The target was an OB-fold protein related to single-stranded DNA binding proteins, from Candidatus Pacearchaeota. The site was a surface of strands, loops and a short helical stretch, rich in lysines and aromatic residues.

Target sequence: MKVAELKAGEGKVDVVVTIKSKEEPRSMIKFGKELVLCNAVAEDDSGEIKLTLWNADATRVSKGDKVHITNGYVSEFQGERQLTAGKFGKIEVLEEAEE

Starting nanobody, numbered sequentially along the chain: DVQLVESGGGLVQAGGSLRVSCAASGRTSSIEAMGWFRQAPGKEREFVAAIDWRDGGAYYADSVKGRFTISRDSAKNTVYLQMNSLKPEDTAVYYCAADLNIAIGTPEDDPAWDYWGQGTQVTVSS

Modelled complex:
């Protein structure tokens, strides 16, 4: 699949993307407990999409990494697509960024 | 709203088996995942197992892998937890949970689950 083909509400997303940019991890509180998330921008040769990284993914995935997302999910927030691995998806680092 | 009702808890000897069930009612068409958590006295509630409602894929906590099996009957909006080779450490109140948005968090995160049942007691005697 290509980034340009992704649509809000689409599940079982399988894409290979490069992390174009990554914000600092931050926390949100829900039911008195902390969830860690990180907002990023992912890209391939077809376009860009916002990517939400949860928990351990928020720290182990770095700018410039090439990653494979399987069983991902695309949601919509304020008219903009957002990609994530979600509850059951997986992000695998295929190629780490060079220093 | 979604209502969740657990059943099937009870007393069982170590090494034994027990099956608990959770029936969902209300606005069940929006459910994307269901799962089980447990809480022993004096401890925090912990993740046990989850099932992806879209395709039946299962995910387990390491402490129960190979002993517990999560399954579903989507026609009845019911999730099951088959618990085999039970240990005294498995003694807890078992809670059913449902999630309407699989994009948030991971299965281990209590806050990632939108609705909770009232629990069913499982007691494993030595």
């Amino acid at each position: 699949m290509k980034v340009a083909e992704l649509k809000a509400g689409e599940g079982k997303v399988d894409v290979v993307v490069t992390i174009k940019s990554k914000e600092e991890p931050r926390s949100m509180i829900k039911f008195g407990k902390e969830l860690v998330l990180c907002n990023a921008v992912a890209e391939d040769d077809s376009g860009e999409i916002k990517l939400t990284l949860w928990n351990a993914d928020a720290t182990r995935v770095s700018k410039g990494d090439k990653v494979h997302i399987t069983n991902g999910y695309v949601s919509e927030f304020q008219g903009e697509r957002q990609l994530t691995a979600g509850k059951f998806g997986k992000i695998e680092v295929l190629e780490e960024a060079e220093e | 709203d979604v209502q969740l009702v657990e059943s099937g808890g009870g007393l069982v000897q170590a090494g034994g088996s027990l099956r608990v069930s959770c029936a969902a009612s209300g606005r069940t068409s929006s459910i994307e995942a269901m799962g089980w958590f447990r809480q022993a006295p004096g401890k925090e509630r912990e993740f046990v197992a989850a099932i992806d409602w879209r395709d039946g894929g299962a995910y387990y906590a390491d402490s129960v892998k190979g002993r517990f099996t999560i399954s579903r009957d989507s026609a009845k909006n019911t999730v099951y937890l088959q618990m085999n080779s039970l240990k005294p450490e498995d003694t807890a109140v078992y809670y059913c949970a449902a999630d309407l948005n699989i994009a948030i968090g991971t299965p281990e995160d209590d806050p990632a689950w939108d609705y909770w049942g009232q629990g069913t007691q499982v007691t494993v005697s030595s």

All structures and binding effects here were predicted by computer, and none was measured at the bench.

At the start, the binder's CDR3 met target K30, K33, L35, W54 and Y73 on the strands, and N55, K87 and F88 in the loops. CDR1 and CDR2 also touched target F88, and CDR2 reached K12. Each step tested a mutation against the reference, the best design up to that point.

Step 1 was P107Y in CDR3, where the proline rested against target K87. The result was a predicted gain, and the mutant became the reference. Tyrosine touched both K87 and F88 and formed a backbone-to-backbone hydrogen bond with K87, while binder A50 lost contact with F88. The ring may have helped, as may a backbone NH, which proline lacks.

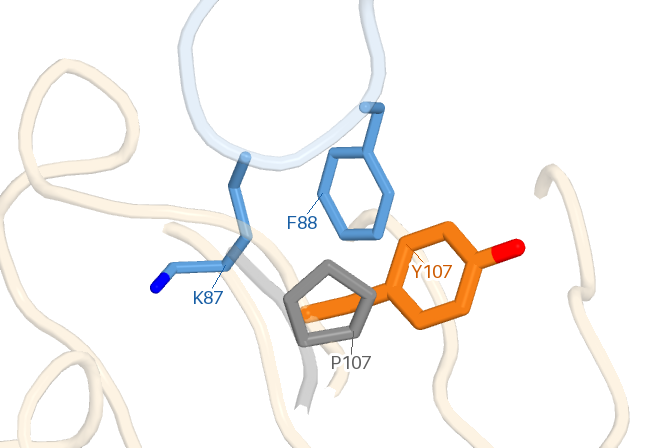
P107Y beside target K87 and F88, with the old side chain gray, the new one orange and target residues blue. In every panel, a dashed line is a polar contact in that particular model; the discussion ignores those that don't recur across predictions.

Step 2, W113M, replaced a CDR3 tryptophan that lay against target K87. Predicted affinity was lower, so tryptophan stayed. Methionine only grazed target K30 and F31. Binder P111 lost its hydrogen bond to K30, although binder I102 picked up contact with F88. A flexible chain probably covered the lysine less well than a flat ring.

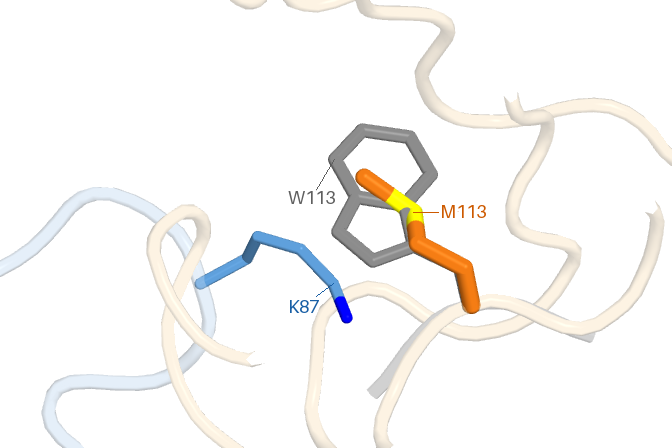
W113M shown with target K87.

Step 3 reversed a charge in CDR1 with E32K, at a glutamate that just brushed target Y73. Predicted binding was essentially unchanged, and the mutation was set aside. Lysine found no stable partner, which suggested a peripheral position. Elsewhere, binder A33 gained contact with target K87, and binder I104 lost its hydrogen bond to it.

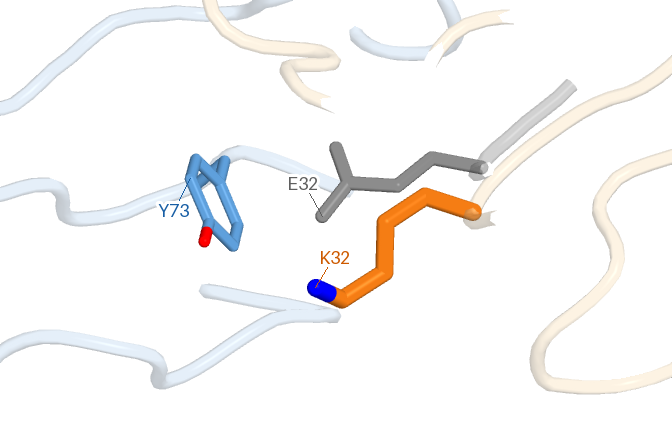
E32K shown with target Y73.

Step 4 was I102R in CDR3. The isoleucine touched target Y73 and shared a backbone hydrogen bond with K87. By the model, the mutant was more likely to bind, and it became the reference. Arginine kept both interactions and added target F88, while binder R54 gained a hydrogen bond to the backbone of target G9. The longer side chain may have spanned the two aromatic rings better.

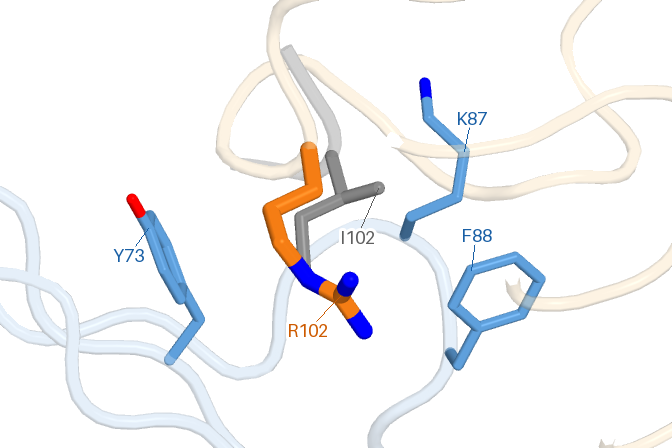
I102R among target Y73, K87 and F88.

Step 5, Y107E, replaced the tyrosine lying against target K87 and F88. A large predicted loss followed, and tyrosine was retained. Glutamate kept both contacts and the backbone bond to K87, so the contacts did not explain the drop. Possibly a carboxylate was costly to shield from water where a ring had fitted, even beside a lysine.

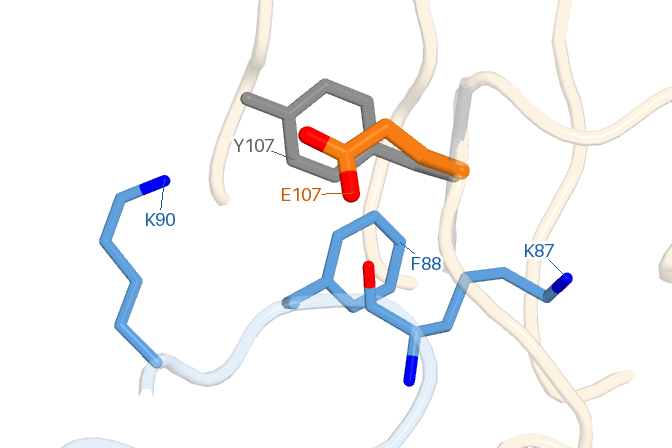
Y107E with target K87, F88 and K90.

Step 6 introduced D55F in CDR2, where aspartate touched target K12 and formed a salt bridge with it. Predicted affinity held about level, and the reference stood. Phenylalanine lay against target G11 and K12, so new packing may have offset the lost charge pair.

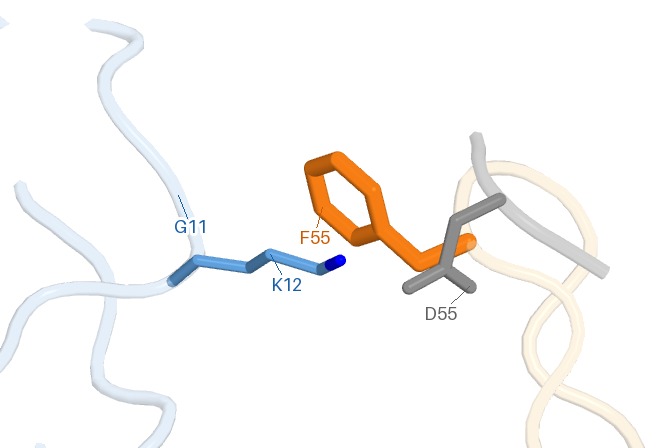
D55F beside target G11 and K12.

Step 7 tested W113M again, now alongside R102, with the tryptophan still against target K87. This design was less likely to bind, by the model, and was dropped. Methionine again only skimmed target K30 and F31, and binder P111 came away from target L35. Losing the ring against K87 seemed the common cause.

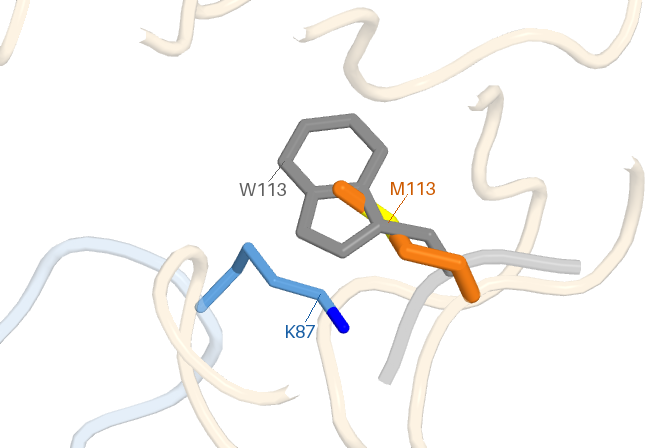
Close-up of W113M and target K87.

Step 8, W113E, put an acid in place of the same tryptophan on target K87. Predicted affinity was far lower, and the mutation was discarded. The model could not place this binder reliably, so no new contacts could be read. An opposite charge apparently could not substitute for aromatic packing on the lysine.

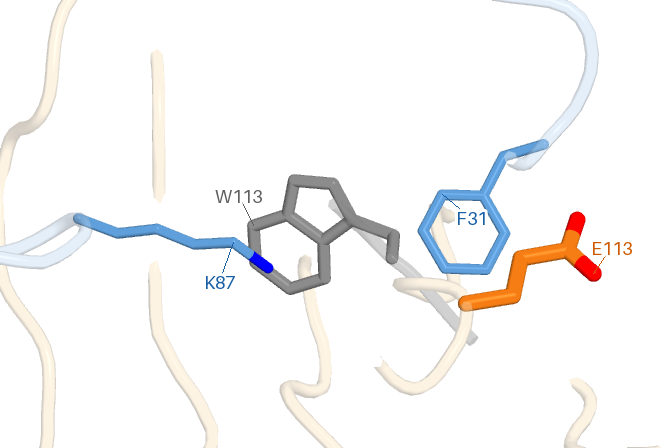
W113E with target F31 and K87.

Step 9 was the reversion Y107P, at the tyrosine that contacted target K87 and F88. It brought a large predicted loss, so Y107 remained. Proline touched both residues, and binder A50 regained F88, but the backbone bond to K87 disappeared, as did the salt bridge from binder D114 to target K30. Read with Y107E, this suggested that the position needed a suitable side chain as well as the backbone bond.

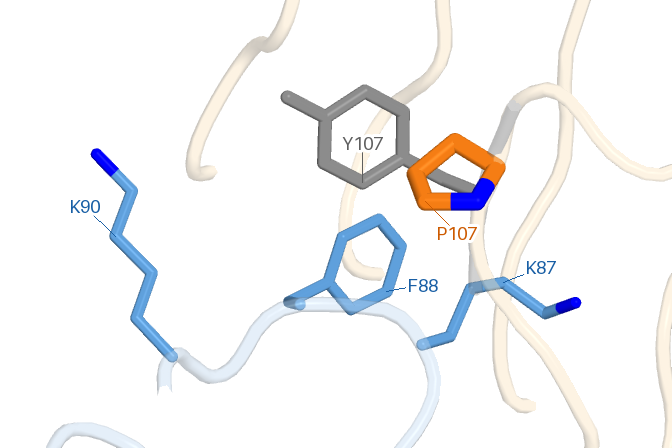
Y107P with target K87, F88 and K90.

Step 10 was D99Y in CDR3, where aspartate sat against target K87 in a salt bridge. The model rated the mutant much less likely to bind, and aspartate was kept. No dependable binding geometry emerged. Loss of the charge pair, crowding by the larger ring, or both could have been responsible.

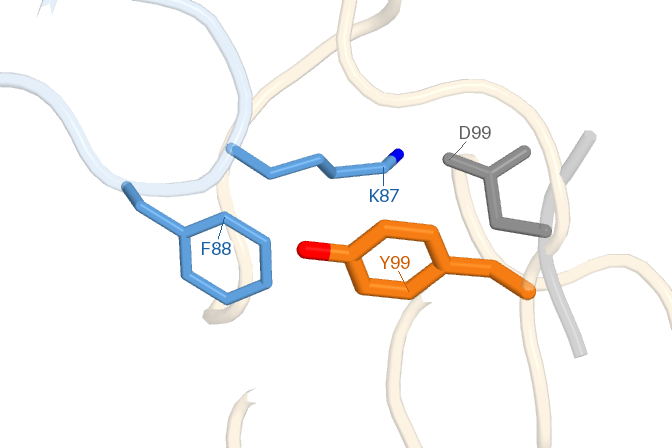
D99Y shown with target K87 and F88.

Step 11, P111D, changed a CDR3 proline that nestled against target K30, K33 and L35 and hydrogen-bonded to K30 through its backbone. Predicted affinity fell, and the mutation was not kept. Aspartate retained only L35, which binder D109 no longer touched. It formed no salt bridge, suggesting that this spot faced the lysines' hydrocarbon stems more than their charged tips.

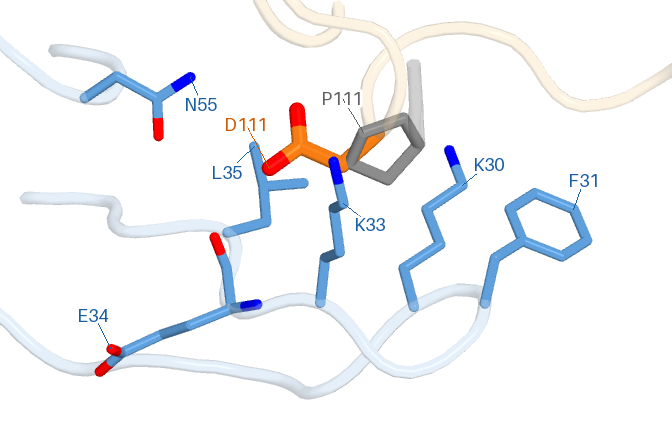
P111D amid target residues including K30, K33 and L35.

Step 12 was T106W in CDR3, at a threonine in only faint contact with target G86 and K87. Predicted affinity was higher, and the mutation joined the reference. Tryptophan spread across target W54 and N55 and the helical residues A56 and D57. Its broad ring probably covered surface that threonine was too small to reach.

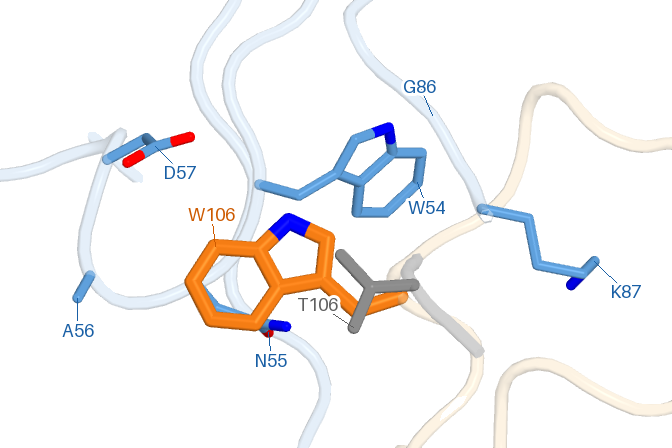
T106W with target W54, N55, A56, D57, G86 and K87.

Step 13 tried P111V. In this reference the proline touched target K33 and L35, with its backbone bonded to K30. There was no clear predicted gain or loss, and proline stayed. Valine contacted all three residues without the hydrogen bond, and binder D109 lost contact with L35. Set beside P111D, this suggested that compact nonpolar bulk mattered more than that bond.

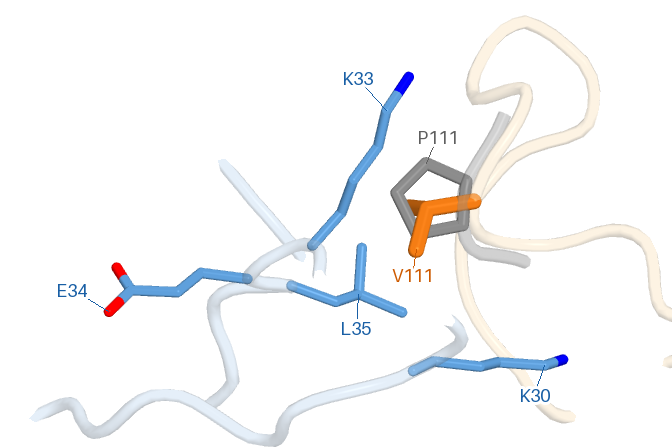
P111V beside target K30, K33, E34 and L35.

Step 14, A103G, removed the methyl group of a CDR3 alanine that touched target Y73 and made a backbone hydrogen bond to W54. The mutant was about as likely to bind, by the model, and was not adopted. Glycine kept the bond but lost Y73, while binder A33 gained contact with target K87. The methyl group appeared to contribute little.

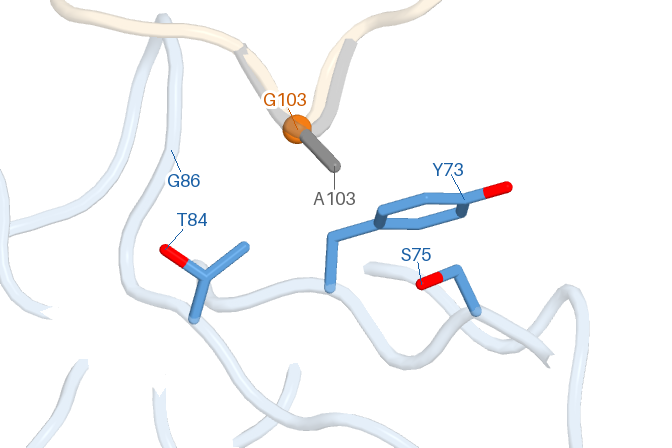
A103G with target Y73, S75, T84 and G86.

Step 15 was W113Y, at the tryptophan resting on target K87. It gave a predicted gain and was carried forward. Tyrosine stayed against K87, which also gained a contact from binder A33 and a backbone hydrogen bond from binder N101. Binder D55 lost its packing against target K12. Unlike methionine or glutamate, tyrosine preserved an aromatic face, and its smaller ring may have let neighbors settle around the lysine.

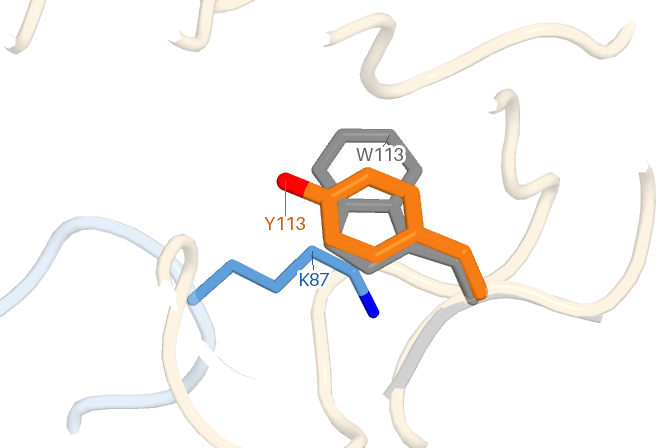
W113Y beside target K87.

Step 16, the reversion W106T, removed the tryptophan covering target W54 through D57. The outcome was a predicted loss, and tryptophan was retained. Threonine made only glancing contact with target N55, G86 and K87, supporting the idea that the ring's wider coverage was useful.

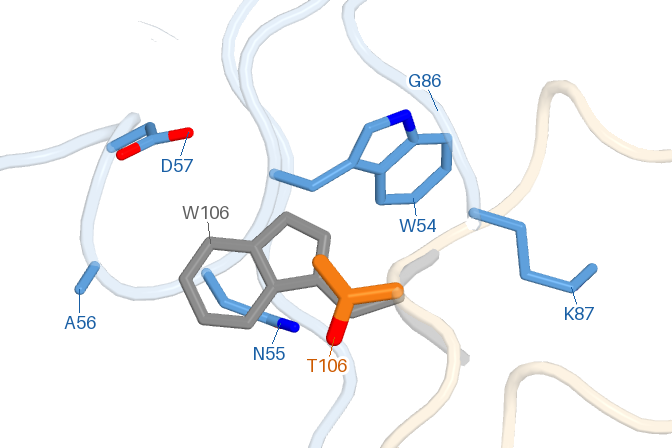
W106T with target W54, N55, A56, D57, G86 and K87.

The best design overall came from step 15 and carried I102R, T106W, P107Y and W113Y, all in CDR3. Its predicted affinity was far higher than that of the start, and its interface was modelled with confidence.

Final sequence: DVQLVESGGGLVQAGGSLRVSCAASGRTSSIEAMGWFRQAPGKEREFVAAIDWRDGGAYYADSVKGRFTISRDSAKNTVYLQMNSLKPEDTAVYYCAADLNRAIGWYEDDPAYDYWGQGTQVTVSS

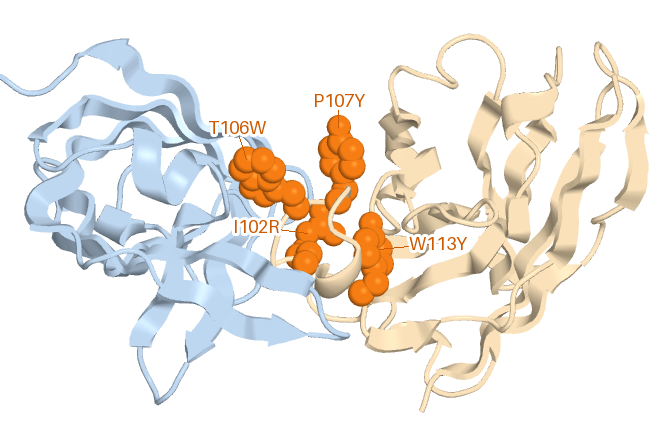
The whole final complex, with the target pale blue, the binder pale orange and side chains that differ from the start as orange spheres.

Taken together, the predictions favored a binder that surrounded target K87 and covered neighboring F88. That meant aspartate at binder position 99 for the salt bridge, tyrosine at 107, an aromatic ring at 113 (tyrosine over tryptophan), and a CDR3 backbone able to hydrogen-bond to K87. They also favored arginine at 102 against target Y73 and F88, tryptophan at 106 over target W54 through D57, and compact, nonpolar proline or valine at 111. Salt bridges from binder D110 and D114 to target K33 and K30, respectively, were present but never tested directly, while the mutations tried at binder 32, 55 and 103 made little difference.

The predictions argued against adding acids simply because the site was rich in lysine: acids at binder 107, 111 and 113 all lowered predicted affinity. Also disfavored were tyrosine at 99, threonine at 106, proline at 107 and methionine at 113.